Side-chain preferences of a minibinder against a CopG family regulator

An arginine projecting from a helix marked the binding site on the target, a CopG family transcriptional regulator from Oxalobacteraceae. The starting design, an 83-residue minibinder, offered this arginine backbone hydrogen bonds and paired its own third strand with a strand of the target. All structures and binding effects described here were predicted by computation, and none was measured.

Target sequence: MKNVSKIGRTPKGATSQPLGVRLAPDEVLEVETFAAAQQRSRAWFLRFLILRGLADYKRELATQTTH

Starting binder sequence: SELDVDIQPAADSERIREARERAKREARQAESEEELLEISRSYVDEFQRIEEEEELEVERRIYIFVFTSKRTGEMLIYIFFVN

Folding the sequences together gives this model.
Amino acid sequence: MKNVSKIGRTPKGATSQPLGVRLAPDEVLEVETFAAAQQRSRAWFLRFLILRGLADYKRELATQTTH
Amino acid sequence: SELDVDIQPAADSERIREARERAKREARQAESEEELLEISRSYVDEFQRIEEEEELEVERRIYIFVFTSKRTGEMLIYIFFVN
Repeated sequence: MKNVSKIGRTPKGATSQPLGVRLAPDEVLEVETFAAAQQRSRAWFLRFLILRGLADYKRELATQTTH
Repeated sequence: SELDVDIQPAADSERIREARERAKREARQAESEEELLEISRSYVDEFQRIEEEEELEVERRIYIFVFTSKRTGEMLIYIFFVN
């Protein structure tokens, strides 16, 4: 089967290219478990982790010295 | 559909929530990853349009689309970083 839009797609061309990420089932289970523990959706929790991880990583880089 | 769909927009409003639900319904009908990508890109444009029209406060324009296969348990995530 060819990759053809099914029905009713008429937006002007998309302007964004996403990053694509795949998680294995065991990783998915962890995400689902922790998202549910916070009573939040999986997508919300993933967004939270990405933003937290970016902030943490930037802080880590800032503490690296030239010593 | 063998696909579980979850979407995190960058803002919240009634129109955003309605668009999110439409996007989920359309994604469940997709027959390929190419269709999923097209739907995701289309709805990022729609979210941005609503955000502008309603003058919603958006701190970070990051949109997350999560597609989980019920058959395999694998997850495909599209992350849109928009300026």

Each design was made from the running best, initially the starting binder. Mutations always refer to the binder.

With A10V/L76R, the predicted affinity for the target fell. Binder Leu76, on the third strand, had rested against target Arg22. Arginine kept that contact but brought like charges together, a plausible source of repulsion, and contacts with target Thr15, Pro25 and Leu46 were lost elsewhere. Loop position 10 only grazed target Arg47 with either side chain.

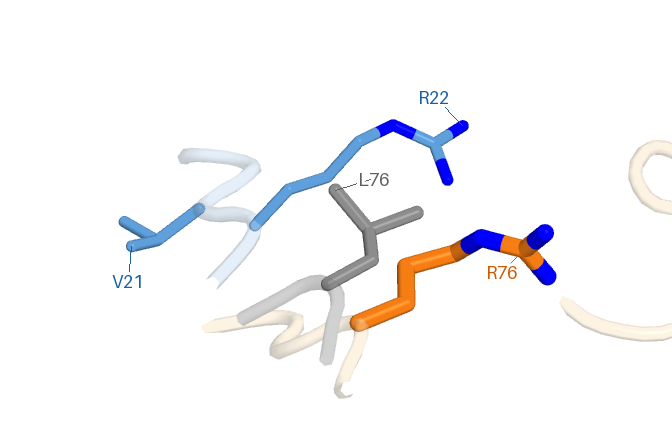
L76R beside target Val21 and Arg22, with the old side chain in gray, the new one in orange and target residues in blue. Each close-up shows one of several predicted models, with close polar atoms joined by dashes; the discussion ignores those that don't recur across predictions.

After R41L/R60Q, the binder was expected to bind more loosely. In the binder's second helix, Leu41 settled against target Ser16, which the arginine had only brushed. In a binder loop, Gln60 preserved the backbone hydrogen bond to target Arg47 but gave up the packing against Leu51. That loss may have mattered, although the mutations were not separated.

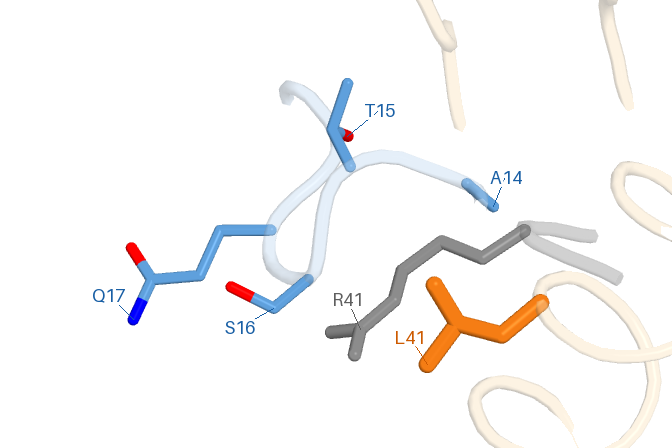
R41L near target Ala14, Thr15, Ser16 and Gln17.

Put simply, Q8F/D45E left the modelled binder sticking about as tightly as before. On the first strand, phenylalanine lay against target Ala43, Trp44 and Arg47, just as binder Gln8 had, so the ring found no new partner. On the second helix, Glu45 lacked the aspartate's hydrogen bond to target Thr15. Neither mutation was kept.

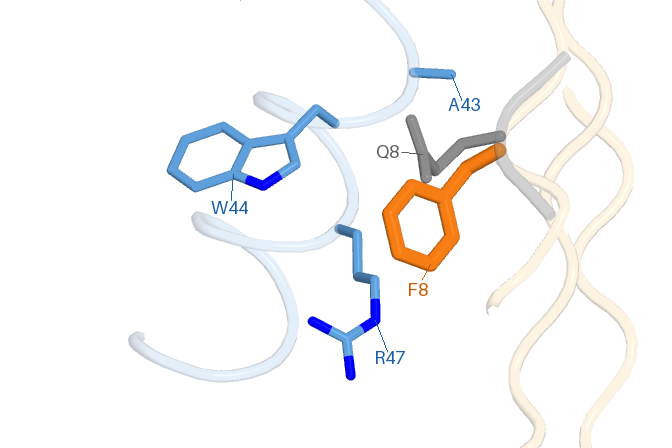
Q8F with target Ala43, Trp44 and Arg47, the old binder overlaid on the new pose.

For R60E/S69N, the computed binding outlook was negative. Binder Glu60 retained both the backbone bond to target Arg47 and the contact with Leu51, while position 69 on the second strand had no stable partner before or after. Binder Val66 lost touch with target Leu46. The charge reversal may have contributed, but contacts at the mutated sites did not explain the decline.

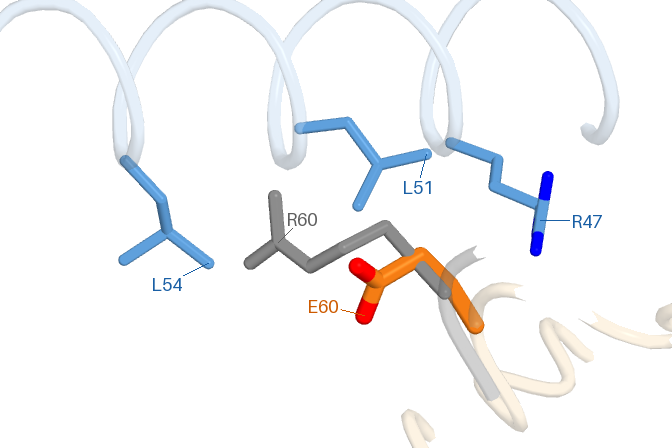
R60E alongside target Arg47, Leu51 and Leu54.

For predicted binding, E74W/I79K was strongly detrimental. Both positions lay on the binder's third strand, where Glu74 had touched target Pro25, and Ile79 had paired with the backbone of target Leu19 while leaning on Ile50. The variant could not be placed reliably on the target. The cost of burying a charged lysine among hydrophobic groups was a reasonable explanation, though the tryptophan could not be excluded.

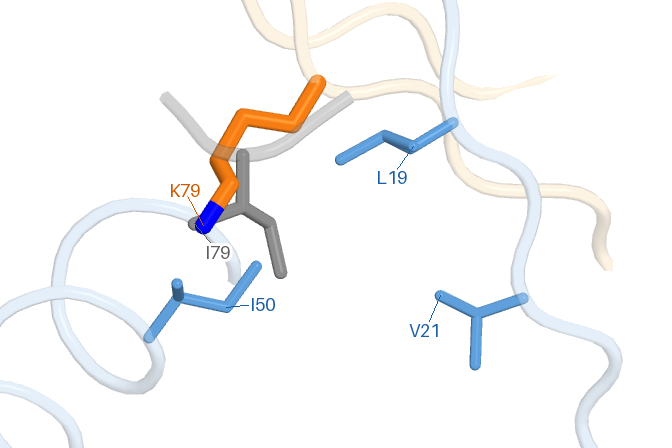
I79K among target Leu19, Val21 and Ile50.

With I62V/F80H, the computed affinity rose. On the binder's second strand, the shorter Val62 kept its backbone bond to target Arg47 but no longer reached Leu51. On the third, His80 stayed against target Pro18 and released Ser16. Elsewhere, binder Asp45 lost its bond to target Thr15, and binder Phe81 gained hydrophobic contact with target Leu54, perhaps reflecting a better seating against the helix. Both mutations entered the running best.

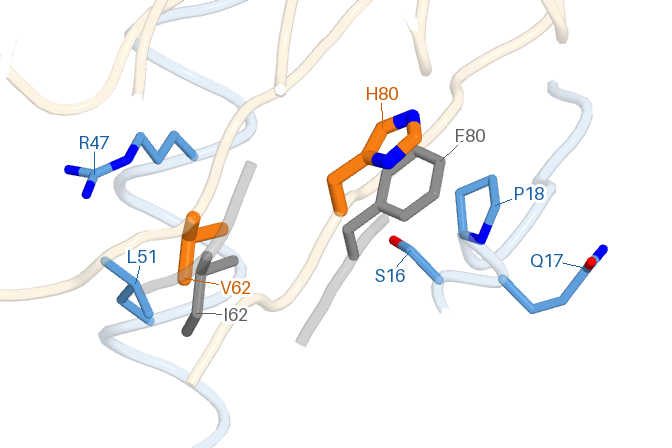
I62V/F80H with target Ser16, Gln17, Pro18, Arg47 and Leu51.

After Q48V/R60S, looser binding was predicted. Position 48, in the binder's second helix, made no lasting contact in either form, and binder Ser60 maintained the arginine's interactions with target Arg47 and Leu51. The contacts thus offered no explanation, although removal of the positive charge at position 60 had again accompanied a decline.

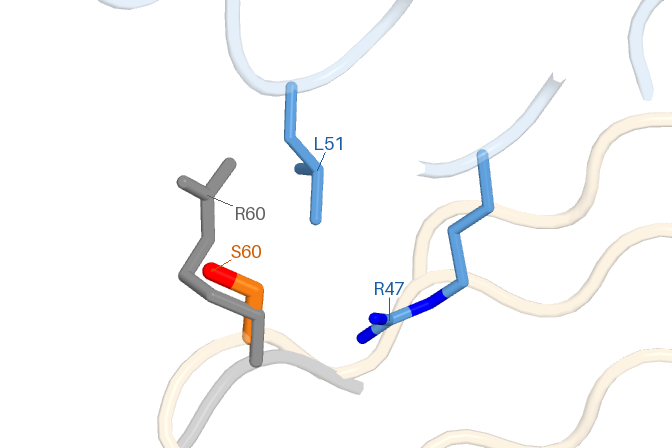
R60S next to target Arg47 and Leu51.

In plain terms, Q8A/Q48V left the predicted grip on the target about the same. Binder Ala8 still met target Ala43 and Arg47 but fell short of Trp44, suggesting that this contact was dispensable. Binder Val48 again had no stable partner, and its apparent harmlessness here pointed toward R60S as the liability in the preceding design. The running best was unchanged.

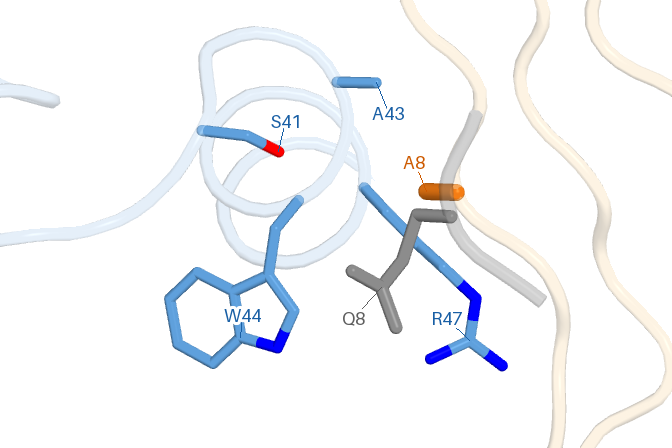
Q8A facing target Ser41, Ala43, Trp44 and Arg47.

The modelled binding outlook for R60K/I64V was neutral. Binder Lys60 conserved the long, positively charged side chain and the contacts with target Arg47 and Leu51. On the second strand, Val64 covered target Ala43 and Arg47 as isoleucine had, despite being a carbon smaller. These conservative mutations appeared to be tolerated but were not carried forward.

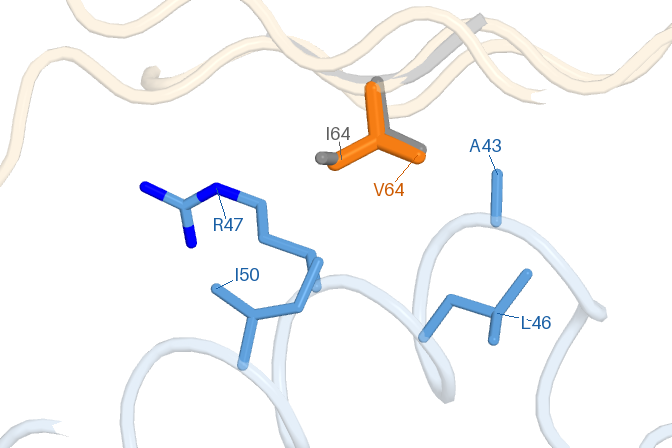
I64V opposite target Ala43, Leu46, Arg47 and Ile50.

For binding to the target, D45R/V62Y was predicted to be highly detrimental. Binder Tyr62 kept the backbone bond to target Arg47 and added packing on Leu51 and Leu54, whereas position 45 merely traded a glancing contact with target Arg9 for others with Gly8 and Thr10. More contact did not make a better design. The ring may have crowded the helix, or the new arginine may have been unfavorable near the target's basic N-terminal segment.

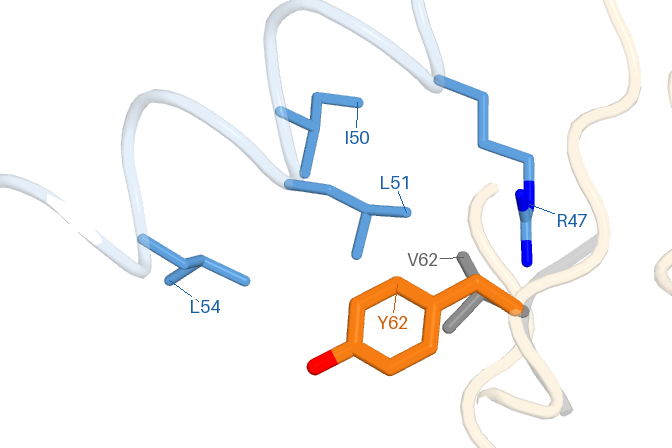
V62Y with target Arg47, Ile50, Leu51 and Leu54.

With D45G/L76H, the expected affinity dropped. Binder His76 remained against target Arg22 and even formed a hydrogen bond to it, but binder Leu37 and Met75 lost their packing on target Pro18 and Leu23, respectively. The new polar bond may not have repaid that loss. Binder Gly45 had no steady contact and, being flexible, could also have destabilized its helix.

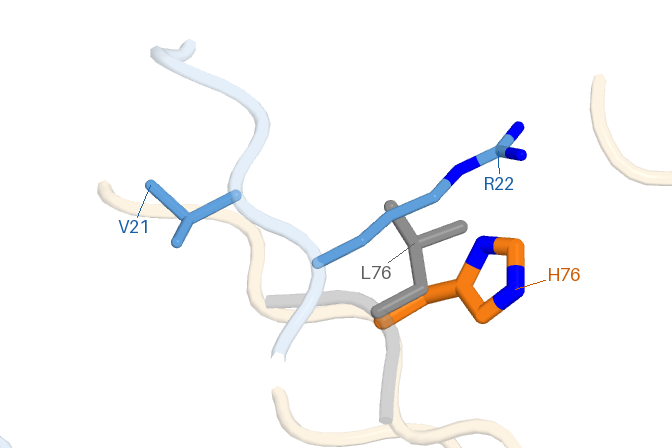
L76H beside target Val21 and Arg22.

After Q8G/E33K, the binder was predicted to bind far more loosely. No dependable arrangement of the complex emerged. Glu33, in the binder's second helix, had formed a salt bridge with target Arg22, and lysine would be expected to turn that attraction into repulsion. Alanine had been tolerated at position 8, which cast suspicion on the charge reversal, but glycine might also have weakened the first strand.

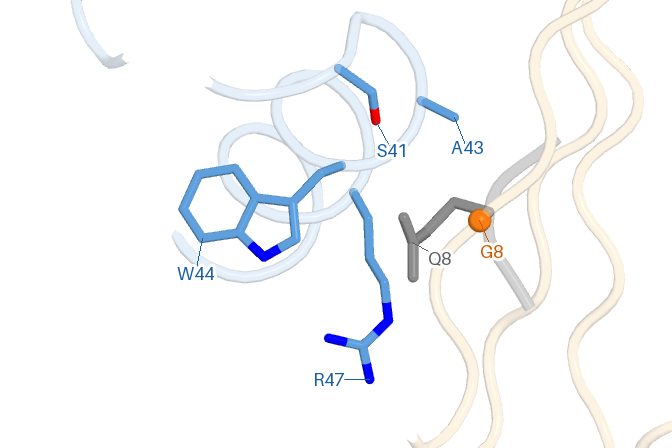
Q8G near target Ser41, Ala43, Trp44 and Arg47.

Put simply, R41K/D45E made the binder stick much as before in the predictions. Binder Lys41 reproduced the hydrogen bond to target Gln17 that arginine made in the running best, consistent with both being long hydrogen-bond donors. Binder Glu45 gave up only a marginal approach to target Arg9. Both charges were conserved, and the pair was not adopted.

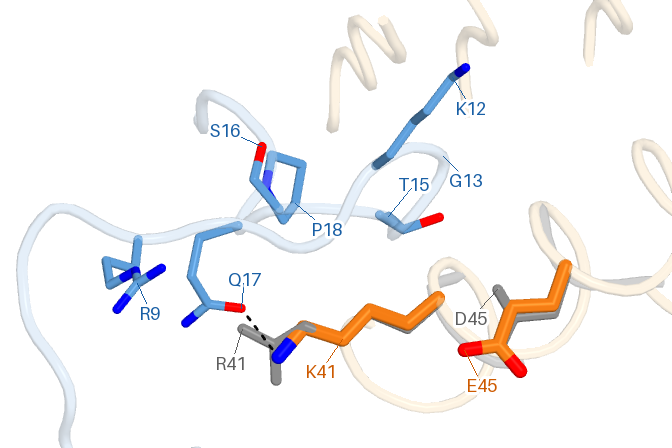
R41K/D45E along the target segment containing Arg9, Thr15, Ser16 and Gln17.

For D4F/V66L, the predicted binding outlook was neutral. On the first strand, replacing Asp4 removed a salt bridge to target Arg42, and the phenylalanine found no stable partner. Binder Thr68 also lost its hydrogen bond to that arginine. On the second strand, Leu66 added packing against target Arg42 to the valine's contacts with Ala43 and Leu46. Either this compensated or the polar contacts contributed little. Neither mutation was retained.

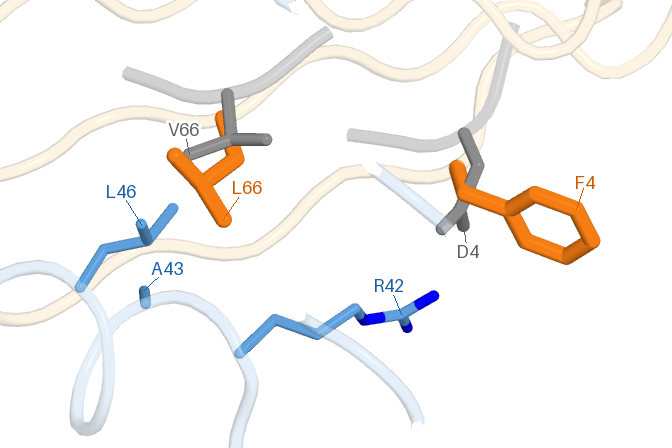
D4F/V66L around target Arg42, Ala43 and Leu46.

For computed binding, R60K/V62I was detrimental. Restoring binder Ile62 recovered its contact with target Leu51, while binder Phe81 lost target Leu54, undoing the exchange seen when valine was introduced. Binder Lys60 kept the arginine's contacts but now lay near the like charge of target Lys58. Since R60K had been tolerated earlier, the result suggested a preference for valine at position 62, without ruling out repulsion between the lysines.

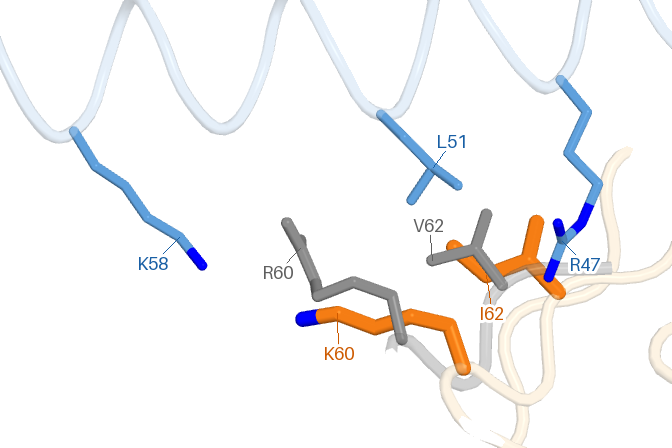
R60K/V62I with target Arg47, Leu51 and Lys58.

With D6E/F81L, the modelled affinity fell. Asp6, on the binder's first strand, had hydrogen-bonded to target Ser41 and to the backbone of Arg42 and Ala43, at the start of a helix, where exposed amide groups suit a carboxylate. The longer glutamate gained a salt bridge to Arg42 but lost Ser41, and binder Thr68 lost its bond to Arg42. On the third strand, Leu81 touched target Leu19 but missed Leu54. Either mutation could have been responsible.

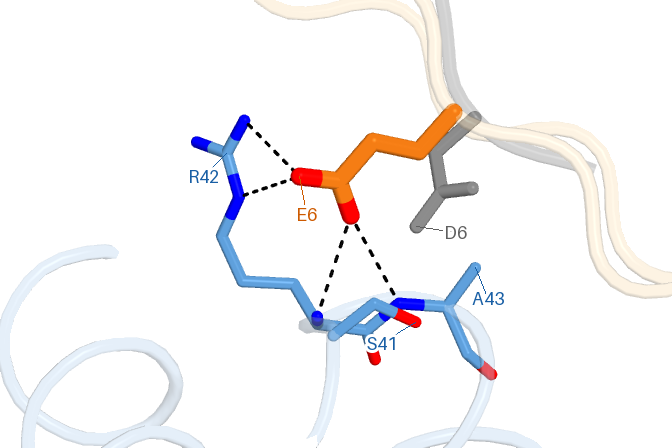
D6E at target Ser41, Arg42 and Ala43.

After R28A/V66T, the binder was expected to bind more tightly. Position 28, in the binder's first helix, had no persistent target contact as arginine or alanine. Binder Thr66, similar in shape to valine but carrying a hydroxyl, stayed against target Ala43 and let go of Leu46. These contacts did not account for the gain, and neither mutation could be credited alone. Both joined the running best.

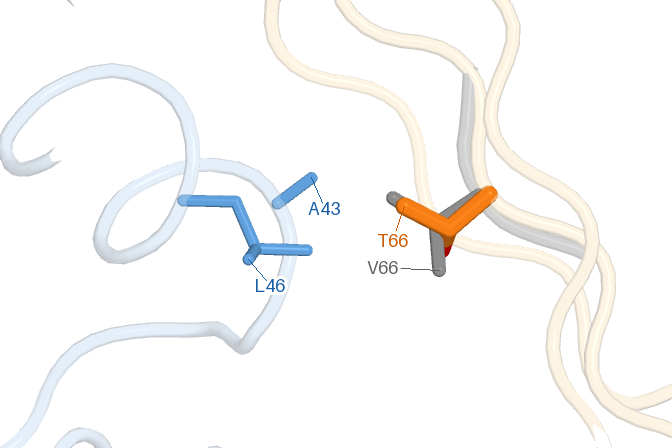
V66T next to target Ala43 and Leu46.

In short, D6E/E74L made the modelled binder stick much less tightly. Binder Glu6 again formed a salt bridge with target Arg42, this time keeping Ser41 but losing the backbone bonds. In neither design had glutamate reproduced the aspartate's whole arrangement. Binder Leu74 packed against target Ala24 and Pro25, where glutamate had made little contact, yet binder Arg60, Tyr78 and Phe81 parted from target Leu51, Pro18 and Leu54, respectively, suggesting a wider shift.

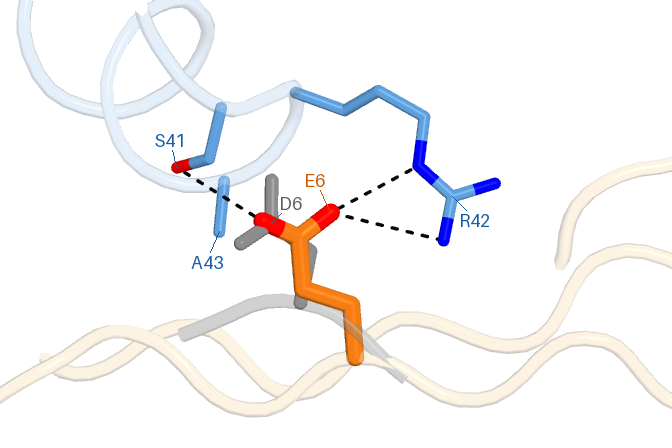
D6E shown with target Ser41, Arg42 and Ala43.

For predicted binding, E33Y/I79R was severely detrimental. The mutations removed both the acidic partner of target Arg22 and the hydrophobic partner of target Ile50, and the variant's position on the target was too uncertain to assign new contacts. Each site had already figured in a large decline, which supported their importance, although neither was ever mutated alone.

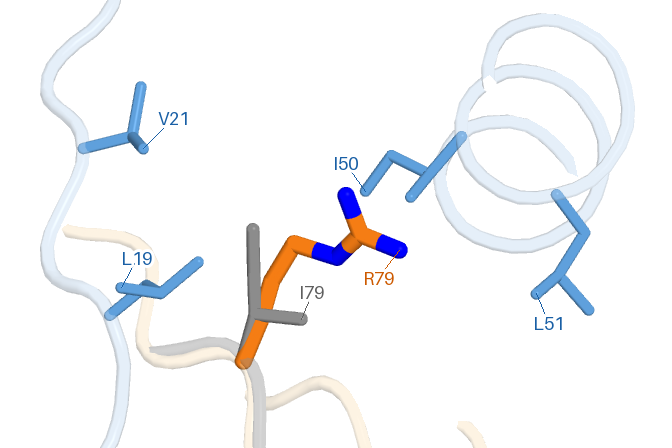
I79R with target Leu19, Val21, Ile50 and Leu51, the variant superimposed on the earlier design's pose.

The best design overall carried R28A/I62V/V66T/F80H. It was predicted to bind far better than the starting binder, and its interface was modelled with confidence.

Final binder sequence: SELDVDIQPAADSERIREARERAKREAAQAESEEELLEISRSYVDEFQRIEEEEELEVERRVYIFTFTSKRTGEMLIYIHFVN

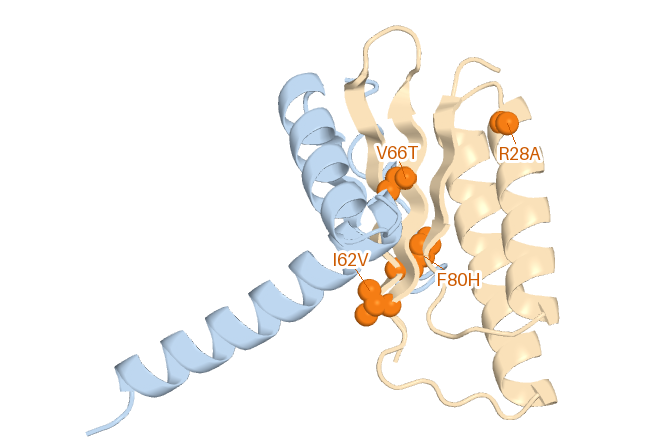
The whole final complex, with the target in pale blue, the binder in pale orange and side chains that differ from the start as orange spheres.

Taken together, the predictions favored a binder whose third strand paired, through Met75, Ile77 and Ile79, with the backbone of target Leu23, Val21 and Leu19. Hydrophobic side chains suited this strand, notably binder Ile79 against target Ile50, Leu76 along target Arg22, and Phe81 against target Leu19 and Leu54. Two acidic binder residues also appeared valuable: Glu33 opposite target Arg22, and the short Asp6 at the start of the target helix. Around target Arg47, the favored arrangement combined backbone hydrogen bonds from binder positions 60 and 62 with a long, basic side chain at the former and a compact valine at the latter. Binder Ala28, Thr66 and His80 belonged to favorable pairs, but their individual contributions remained unknown.

Because mutations always came in pairs, these preferences were inferences. The predictions tolerated alanine or phenylalanine at binder position 8 and conservative changes at 41, 45 and 64. They argued against a positive charge facing target Arg22, a basic residue at binder position 79, a bulky ring at 62, a longer acid at 6, and loss of the positive charge at 60.